A binder for this stretch of the Enterobacterales antitoxin HigA has to solve two chemical problems at once. One part of the site is a β-strand whose backbone can pair with a strand from the binder. Beside it lie helices that mix greasy leucines with charged arginine and glutamate. A good partner must cover the oily surface without leaving the charges unanswered.

Every structure and every binding outcome below is computed by a model, and none has been measured in a laboratory.

Target, HigA: MPLKLRICALLSRSNQLREELNISQTELAAAMGVKQPTVAKIEQPDNDPRLSTLKRYVTALGGEVSIDVILPTGKRMAFHF

Starting binder, a small designed protein: GSDREIRVASFKAKGKTIEIFLLTRKSGKVYYIGVRISVNGASFSVYLKINISKETAKRLAEDVARDVRGEYDDDEEEIEFDFSEFDEE

The predicted pose of the binder on its target:
């Protein structure tokens, strides 16, 4: 649940990122290899996309996503996805 | 590189510690937003690295912090932001 909830919160503001970069939904859709309605759905506040969808969205904007986990033992794990 | 991680908010929700970070390079060309959730010595962090303005980064940090707190139904406390160190970059 924590990862799912955090992804929703991060993407609820994703249109601010796209608009700040002066990229239209149609341009972003082309960069992602999808149609514009798919981008509009991803940007809906109630949408609950998978982490892979977040990564593809941010990558298409020219950005990058990284995830780190630290276990109770102190062991660090970087997730490759 | 020379990215600098600056914690701009910290709050508790449902026994979890939530921390919001903003990152810059010394050149000022790349900004990150990071969210860390910690419970009982374990933590989970998500970082988005994207080239946005300082003002957009601050607004995003505020919005993300509020949204994360709301997801845990623990939104009665005001979140105190400290952007002073970030503004010096």
């Amino acid at each position: 649940m924590p990862l799912k909830l955090r992804i929703c919160a991060l993407l609820s503001r994703s249109n601010q990122l796209r608009e700040e970069l002066n990229i239209s939904q149609t341009e972003l859709a082309a960069a992602m290899g999808v149609k514009q309605p798919t981008v509009a759905k991803i940007e809906q506040p109630d949408n609950d996309p998978r982490l892979s969808t977040l990564k593809r969205y941010v990558t298409a904007l020219g950005g990058e996503v990284s995830i780190d986990v630290i276990l109770p033992t102190g062991k660090r794990m970087a997730f490759h996805f | 590189g020379s990215d600098r991680e600056i914690r701009v908010a910290s709050f508790k929700a449902k026994g979890k510690t939530i921390e919001i970070f903003l990152l810059t390079r010394k050149s000022g060309k790349v900004y990150y937003i990071g969210v860390r959730i910690s419970v009982n010595g374990a933590s989970f962090s998500v970082y988005l690295k994207i080239n946005i303005s300082k003002e957009t980064a601050k607004r995003l940090a505020e919005d993300v912090a509020r949204d994360v707190r709301g997801e845990y139904d623990d939104d009665e406390e005001e979140i105190e932001f400290d952007f002073s160190e970030f503004d010096e970059e």

In the starting model, binder strand 4 (around residues 42 to 50) pairs with target residues Glu64 to Ile70. Binder helix 1 lies over target helix residues such as Leu10, Arg13 and Leu17. This design is the first baseline, and each variant is built on the baseline of the moment.

## Variant 1: Ala42Trp and Ile50Leu

Problem: Ala42 and Ile50 sit toward opposite ends of binder strand 4. What happens when Ala42Trp adds a large aromatic group and Ile50Leu reshapes an aliphatic one?

Solution: The variant scores below the baseline, which stays unchanged. In that baseline, Ala42 packs against target Leu71 and Pro72, and Ile50 against target Leu21 and Leu61. The model finds no reliable placement for the variant, so the contacts cannot explain the drop or divide it between the two mutations.

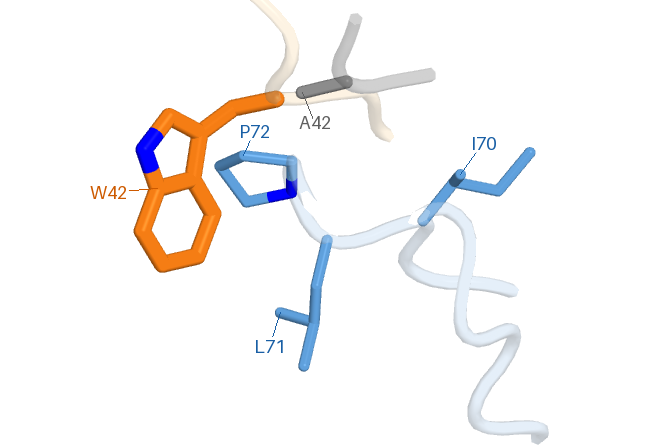
Close-up of Ala42Trp with target residues Ile70, Leu71 and Pro72; the old side chain is gray, the new one orange and the target's residues blue. Only one of the repeated predictions is pictured each time, with dashes for its possible hydrogen bonds; the text follows the consensus of the predictions, so the two can differ.

## Variant 2: Ile37Thr and Phe44Met

Problem: Ile37 is on binder strand 3 and Phe44 on strand 4. Can the binder use a small polar group at 37 and a flexible, unbranched chain at 44?

Solution: This variant is predicted to boost binding, and both mutations carry forward into a new baseline. Ile37 has no steady contact with the target, whereas Thr37 hydrogen-bonds to target Arg6. Phe44 packs on target Leu3, Ile67 and Val69; Met44 keeps the last two. Elsewhere, binder Ile52 and Ser53 lose contacts with target Glu20. The new polar contact with Arg6 may help, but the two mutations are not tested apart.

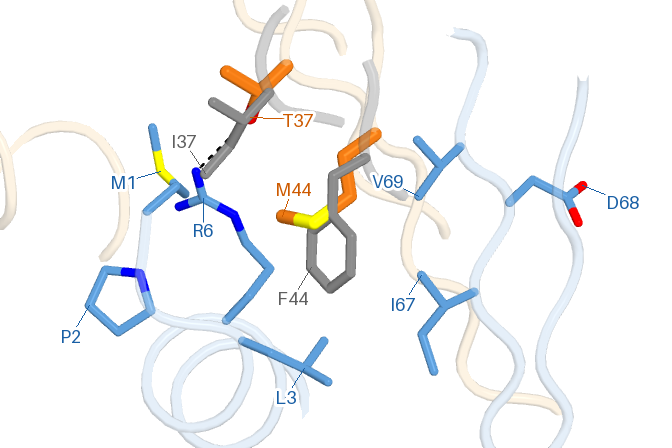
Close-up of Phe44Met and Ile37Thr with target residues Met1, Pro2, Leu3, Arg6, Ile67, Asp68 and Val69.

## Variant 3: Ile33Leu and Asp63Thr

Problem: Ile33 lies on binder strand 3, Asp63 on helix 1. Does it matter if one aliphatic side chain replaces another while a negative charge gives way to a neutral hydroxyl?

Solution: Hardly at all: the variant scores level with the baseline, which is kept. Leu33 packs on target Leu10 just as Ile33 does. In this baseline, Asp63 makes only marginal contact with target Ser12 and Gln16, while Thr63 packs on target Arg13. With so little contact at 63 to lose, a small effect is plausible.

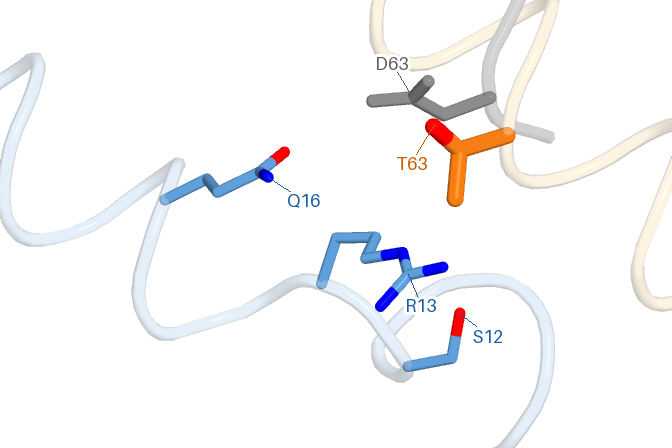
Close-up of Asp63Thr with target residues Ser12, Arg13 and Gln16.

## Variant 4: Lys49Arg and Ile50Phe

Problem: These neighbors sit near the end of binder strand 4. Would a different positive group at 49 and an aromatic ring at 50 serve the interface?

Solution: By the model, this variant is less likely to bind, and the baseline stands. Arg49 keeps the backbone pairing and packing of Lys49 with target Glu64, and adds a salt bridge to it. Phe50 still packs on target Leu17, Leu61 and Gly63, but exchanges Leu21 for Val58. Binder Tyr47 also loses its packing on target Asp68. These contacts do not clearly explain the result; the added salt bridge is evidently not enough to lift the pair.

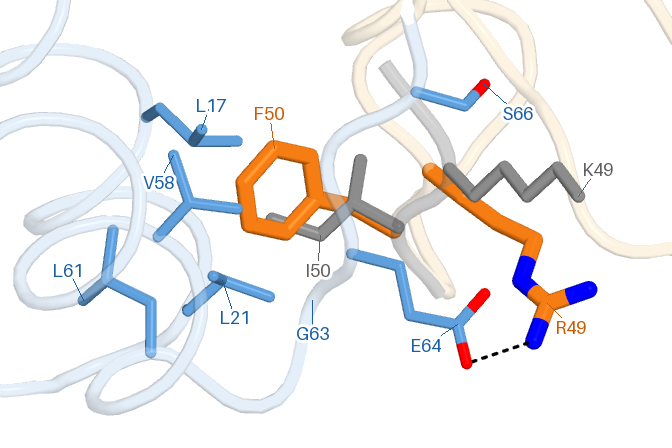
Close-up of Ile50Phe and Lys49Arg with target residues Leu17, Leu21, Val58, Leu61, Gly63, Glu64 and Ser66.

## Variant 5: Leu48Glu

Problem: Leu48 is in the middle of binder strand 4, facing the target. Can this position take a negative charge?

Solution: The variant scores far below the baseline, so Leu48 remains. Leu48 packs on target Leu10, and with Glu48 the model no longer settles on a dependable pose. Because this mutation is tested alone, the drop belongs to it. The likely reason is that a charged side chain is a poor match for a hydrophobic neighbor.

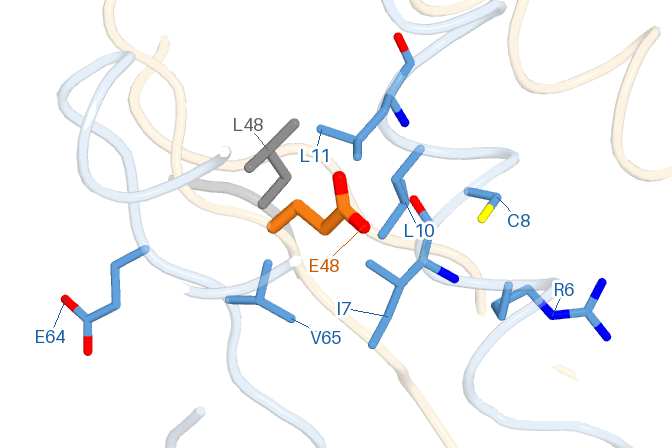
Close-up of Leu48Glu, laid onto the earlier design's pose, with target residues Arg6, Ile7, Cys8, Leu10, Leu11, Glu64 and Val65.

## Variant 6: Met44Val and Ser45Gly

Problem: Both positions are on binder strand 4. What follows from shortening the side chain at 44 and removing the one at 45?

Solution: Nothing much: predicted binding is about even with the baseline, which is retained. Met44 packs on target Ile67 and Val69, while Val44 packs on target Arg6 instead. Gly45 keeps the backbone-to-backbone hydrogen bond that Ser45 makes with target Asp68. Binder Arg36 gains a salt bridge with Asp68, but binder Glu71 loses one with target Arg6. The gains and losses may roughly cancel.

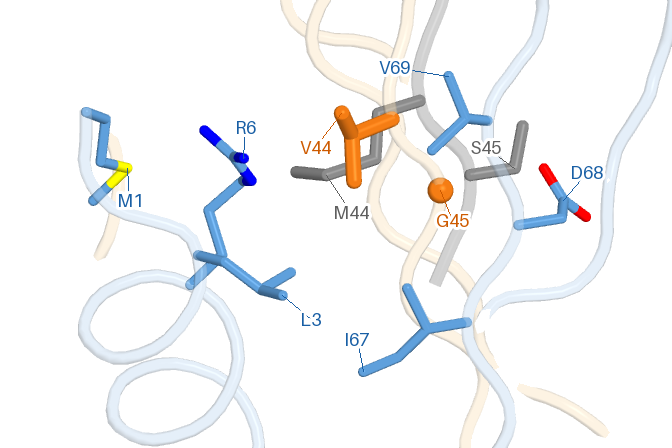
Close-up of Met44Val and Ser45Gly with target residues Met1, Leu3, Arg6, Ile67, Asp68 and Val69.

## Variant 7: Leu60Phe

Problem: Leu60 is on binder helix 1, above the target's helices. Is an aromatic ring a better fit there than a branched aliphatic chain?

Solution: The variant scores far above the baseline and becomes the new one, carrying Phe60 forward. Leu60 only grazes target Leu10. Phe60 packs on target Leu10, Arg13 and Leu17, and its backbone hydrogen-bonds to target Gln16. Binder Ile52 also regains packing on target Leu17 and Glu20. As the only mutation here, Leu60Phe accounts for the large gain, probably because the ring offers more hydrophobic surface.

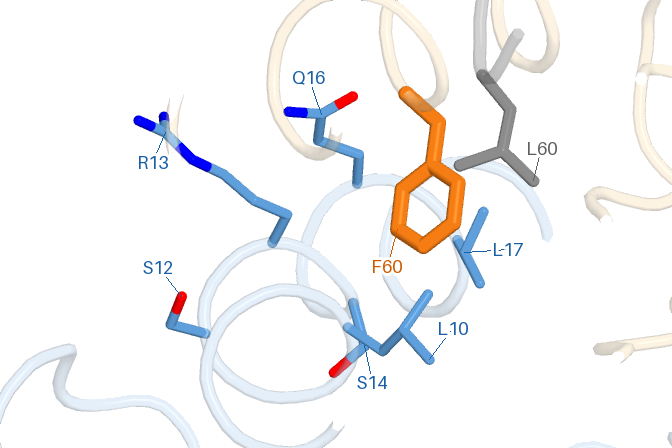
Close-up of Leu60Phe with target residues Leu10, Ser12, Arg13, Ser14, Gln16 and Leu17.

## Variant 8: Tyr47Ile and Phe60Leu

Problem: Tyr47 is on binder strand 4, and Phe60Leu restores the earlier residue on helix 1. How does the binder fare with two aliphatic side chains in place of two aromatic ones?

Solution: It is a far poorer predicted binder, and the baseline keeps both aromatics. Ile47 retains the backbone pairing with target Ser66 but loses Tyr47's packing on target Asp68. Leu60 slips back to faint contact with target Leu10 and Ser12. Losing Phe60 probably accounts for much of the fall, since the reverse change alone brought a large gain; the share due to Tyr47Ile is unknown.

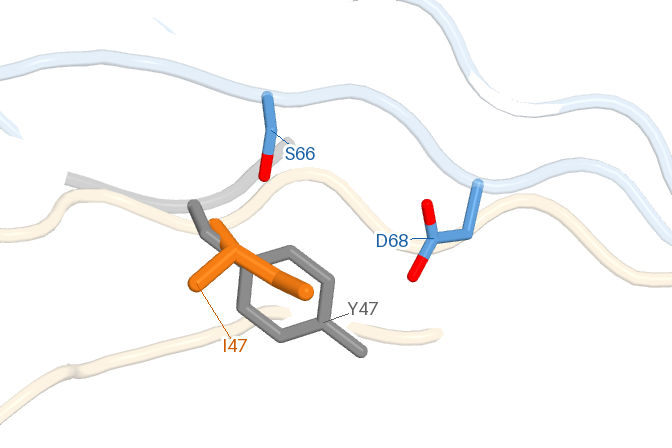
Close-up of Tyr47Ile with target residues Ser66 and Asp68.

## Variant 9: Val35Tyr and Thr56Asn

Problem: Val35 is on binder strand 3, Thr56 on helix 1. Can a larger aromatic group at 35 and an amide at 56 improve the fit?

Solution: The variant is predicted to diminish binding strongly, so neither mutation is kept. Val35 packs on target Arg6; Tyr35 does too, while adding packing on target Leu10 and a hydrogen bond to the backbone of Arg6. Asn56 preserves Thr56's hydrogen bond and packing with target Glu20. Yet binder Thr37 loses its bond to Arg6, and the backbone of Phe60 loses its bond to target Gln16. These distant losses may outweigh the local gains, but the pair cannot be separated.

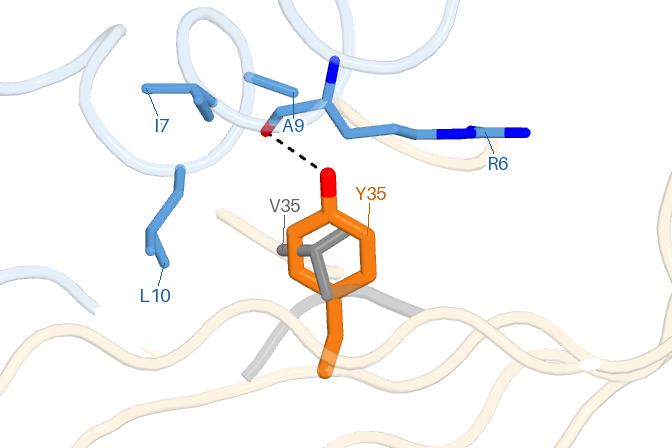
Close-up of Val35Tyr with target residues Arg6, Ile7, Ala9 and Leu10.

## Variant 10: Ser45Thr and Val68Leu

Problem: Ser45 is on binder strand 4 and Val68 on helix 1. Does a little extra bulk at each place matter?

Solution: The model sees no real difference, and the baseline is unchanged. Thr45 keeps the backbone pairing with target Asp68. Val68 barely meets target Ala9, whereas Leu68 packs on target Met1, Arg6 and Ala9. Why this added packing brings no benefit is not clear from the contacts.

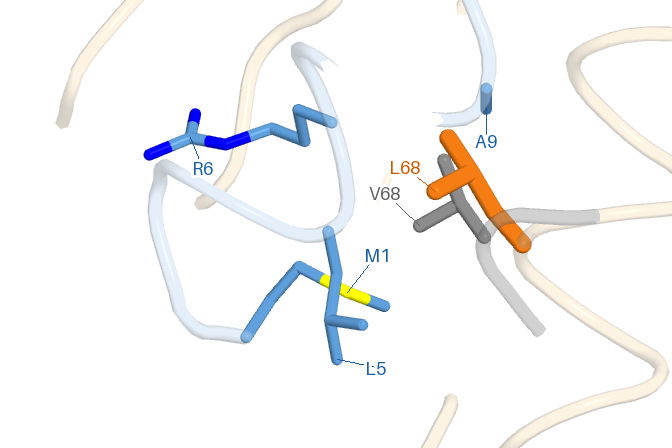
Close-up of Val68Leu with target residues Met1, Leu5, Arg6 and Ala9.

## Variant 11: Asn40Phe and Ile52Lys

Problem: Both residues sit in binder loops. What if the polar one becomes aromatic and the hydrophobic one becomes positively charged?

Solution: The variant scores far below the baseline, which stays in place. Asn40 has only slight contact with target Pro72, but Ile52 packs on target Leu17 and Glu20. No trustworthy pose emerges for the variant. Lysine may be a poor replacement for isoleucine beside Leu17, even with Glu20 nearby, though Asn40Phe could also contribute.

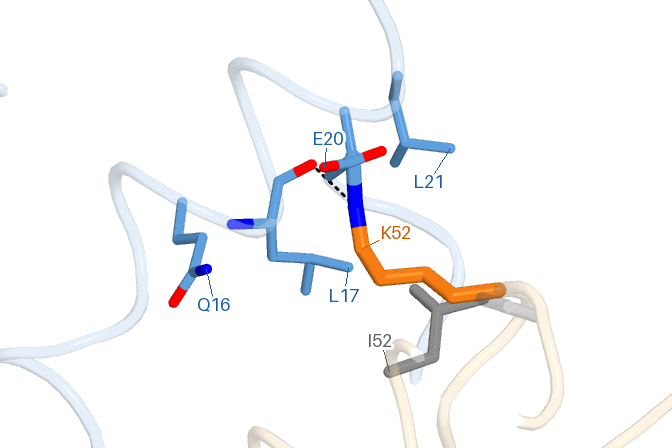
Close-up of Ile52Lys with target residues Gln16, Leu17, Glu20 and Leu21.

## Variant 12: Ser43Gln and Thr56Met

Problem: Ser43 belongs to binder strand 4, Thr56 to helix 1. Can a longer polar chain at 43 and a longer hydrophobic one at 56 find useful partners?

Solution: By the model, this variant is much less likely to bind, and the baseline holds. Gln43 keeps Ser43's backbone pairing with target Ile70 and adds packing on it. Met56 still packs on target Glu20 but loses Thr56's hydrogen bond to it. Binder Phe60 and Asp63 also lose their hydrogen bonds to target Gln16. The lost polar contact at Glu20 may contribute, but it cannot be the whole story at 56, since the Thr56Asn variant kept it and fell as well.

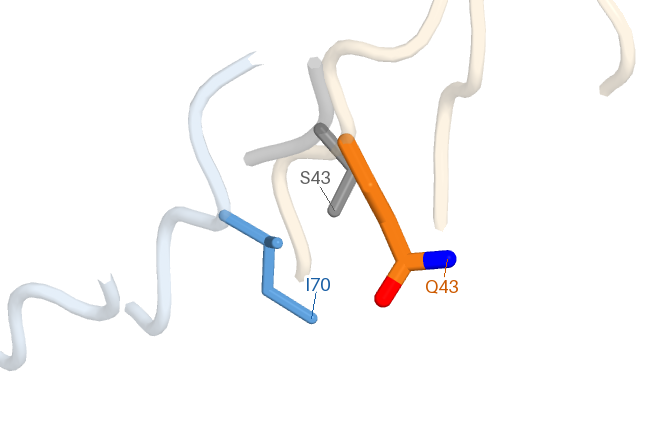
Close-up of Ser43Gln with target residue Ile70.

## Variant 13: Lys49Met and Phe60Trp

Problem: Lys49 is on binder strand 4, Phe60 on helix 1. Can the interface do without the charge at 49, and does a still larger aromatic suit 60?

Solution: This is a far poorer predicted binder than the baseline, which keeps Lys49 and Phe60. Met49 retains the backbone pairing and packing with target Glu64. Trp60 hydrogen-bonds to the backbone of target Leu10 and Ser12, but of Phe60's packing partners it keeps only Leu17. Its bulk may fit less well than phenylalanine's, although the loss of positive charge near Glu64 is an untested alternative.

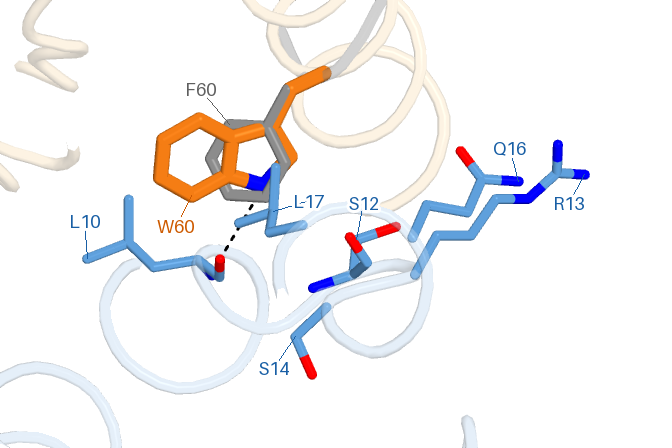
Close-up of Phe60Trp with target residues Leu10, Ser12, Arg13, Ser14, Gln16 and Leu17.

## Variant 14: Val35Ala and Leu48Ala

Problem: These residues face the target from binder strands 3 and 4. How much side chain does the interface need at each?

Solution: The trimmed variant scores far below the baseline, and both original residues stay. Val35 packs on target Arg6, while Leu48 packs on target Leu10, Leu54, Val58 and Val65. The model gives no confident placement once both are alanine. Loss of hydrophobic surface is the likely cause, with the balance between the positions unresolved.

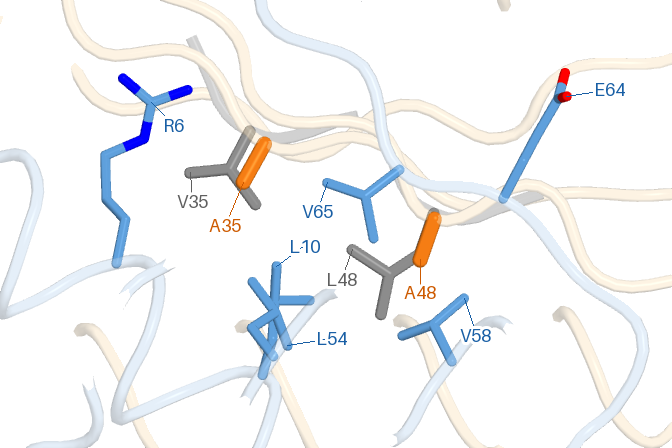
Close-up of Leu48Ala and Val35Ala with target residues Arg6, Leu10, Leu54, Val58, Glu64 and Val65.

## Variant 15: Lys12Arg and Val46Leu

Problem: Lys12 is on binder strand 1 and Val46 on strand 4. What does exchanging one positive residue for another, and lengthening an aliphatic side chain, do?

Solution: The variant scores above the baseline, so Arg12 and Leu46 both carry forward. Neither Lys12 nor Arg12 has a steady target contact. Val46 makes only light contact with its surroundings, whereas Leu46 packs firmly on target Leu10, Leu54 and Ile67. That fuller hydrophobic packing is the plausible source of the gain, though the mutations are not tested separately.

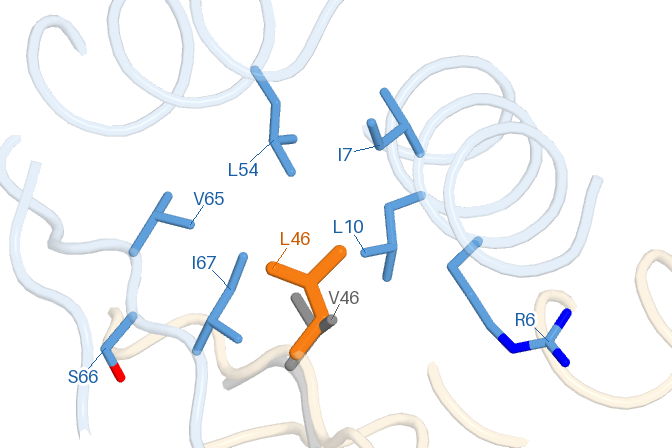
Close-up of Val46Leu with target residues Arg6, Ile7, Leu10, Leu54, Val65, Ser66 and Ile67.

## Variant 16: Ser45Thr and Asp63Asn

Problem: Ser45 is on binder strand 4 and Asp63 on helix 1. Does adding a methyl group at 45 and neutralizing the charge at 63 change the outcome?

Solution: It does: the variant is a poorer predicted binder, and the baseline stays. Thr45 maintains the backbone pairing with target Asp68. Asp63 now packs on target Arg13, forms a salt bridge with it and hydrogen-bonds to target Gln16; Asn63 keeps all but the salt bridge. Losing the charge that answers Arg13 is a likely factor, though Leu46 and Phe60 lose contacts too.

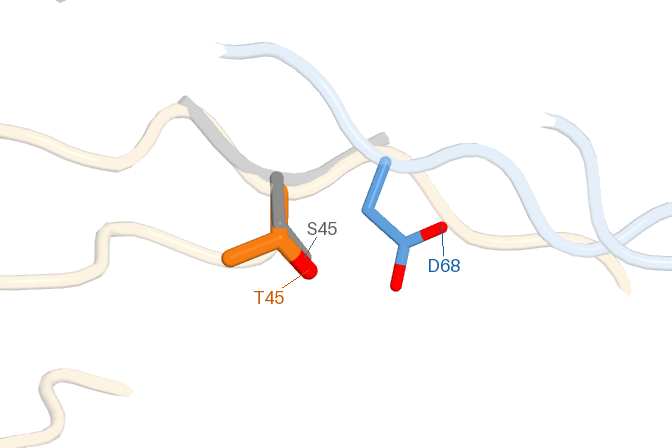
Close-up of Ser45Thr with target residue Asp68.

## Variant 17: Ser45Thr and Val68Leu

Problem: This pair has been seen before, on a baseline without Arg12 and Leu46. Does the new background change the answer?

Solution: No, the variant again comes out level, and the baseline is kept. Thr45 preserves the pairing with target Asp68, and Leu68 once more packs on target Met1, Arg6 and Ala9, where Val68 barely touches Ala9. Binder Val35 gains a backbone hydrogen bond to Arg6, while binder Glu71 loses its packing on target Leu5. These small exchanges may offset each other.

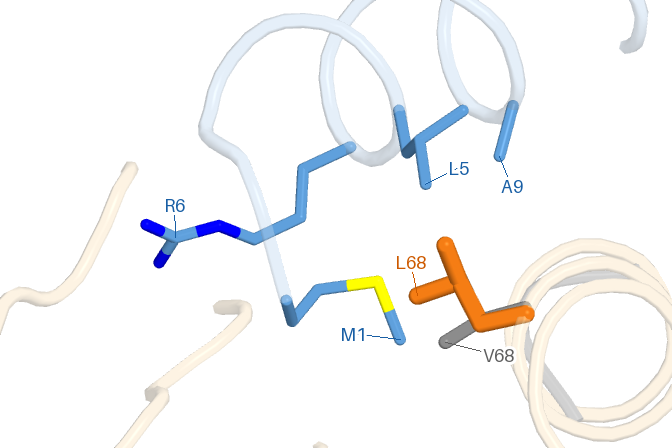
Close-up of Val68Leu with target residues Met1, Leu5, Arg6 and Ala9.

## Variant 18: Lys16Arg and Asp63Asn

Problem: Lys16 is on binder strand 2, away from steady target contact. With Arg16 as its new companion, how does Asn63 perform?

Solution: The variant scores below the baseline, and neither mutation is adopted. Arg16 gains packing on target Pro2. Asn63 still packs on target Arg13 but loses both Asp63's salt bridge with it and the hydrogen bond to target Gln16. Asn63 has now appeared in two poorer variants with different partners, which makes the missing negative charge a reasonable suspect, not a proven one.

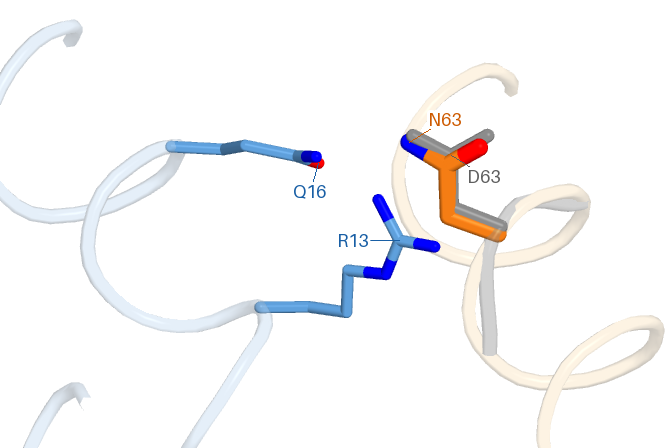
Close-up of Asp63Asn with target residues Arg13 and Gln16.

## Variant 19: Ala42Lys and Ile52Ala

Problem: Ala42 is at one end of binder strand 4, and Ile52 is in the loop beyond the other. Can the first take a long charged chain while the second is cut back?

Solution: The variant is predicted to diminish binding severely, so the baseline remains. Ala42 packs on target Leu71 and Pro72, and Ile52 on target Leu17, Glu20 and Leu21. The model cannot place the variant with confidence. Reduced hydrophobic contact at 52 may matter, but the contribution of Lys42 is not isolated.

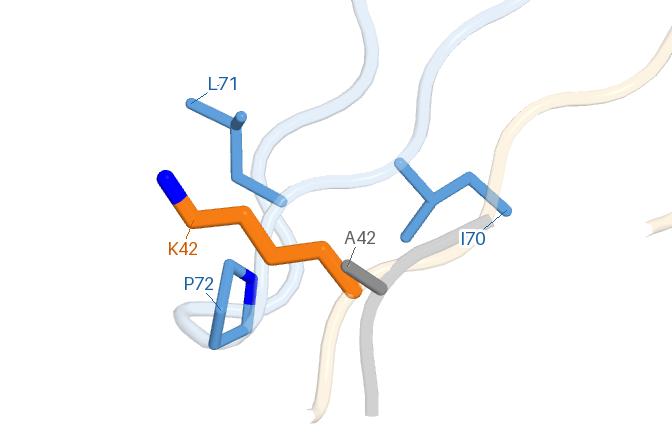
Close-up of Ala42Lys, laid onto the earlier design's pose, with target residues Ile70, Leu71 and Pro72.

## The best design

The overall best is the baseline set by variant 15. It carries Lys12Arg, Ile37Thr, Phe44Met, Val46Leu and Leu60Phe, and scores far above the starting design.

Final binder: GSDREIRVASFRAKGKTIEIFLLTRKSGKVYYIGVRTSVNGASMSLYLKINISKETAKRFAEDVARDVRGEYDDDEEEIEFDFSEFDEE

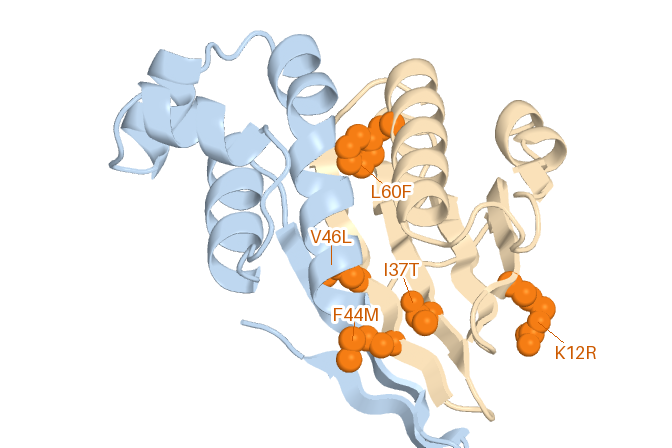
The whole final complex, with the target pale blue, the binder pale orange and the side chains that differ from the start shown as orange spheres.

## What this target wants from a binder

The predictions favor a hydrophobic core built from binder strand 4 and helix 1. Position 60 gives the clearest lesson: phenylalanine is strongly preferred to leucine against target Leu10, Arg13 and Leu17, and the one variant with tryptophan did far worse, though it also changed Lys49. Position 48 needs a hydrophobic side chain; glutamate alone was very damaging, and alanine failed in a pair. Leucine at 46 looks favorable beside target Leu10, Leu54 and Ile67, with the caveat that it arrived with Arg12.

Around this core, the predictions support keeping Ile50 and Ile52 against the target's leucines, Val35 near Arg6, and small Ala42 by Leu71 and Pro72. Every replacement tried at these positions belonged to a poorer variant, but always alongside another mutation.

Charge and polarity matter at the rim. Aspartate at 63 is favored once it pairs with target Arg13, while threonine was tolerated earlier, when that pairing was absent. Thr56 is worth keeping beside target Glu20, although hydrogen bonding alone does not explain its advantage. Position 45 is more forgiving: its backbone pairs with target Asp68 whether the residue is serine, glycine or threonine.

The main things to avoid are charge against the leucine-rich surface, trimming the side chains that cover it, and assuming that one more contact means better predicted binding. Several variants gained a salt bridge, a hydrogen bond or extra packing and still scored no higher.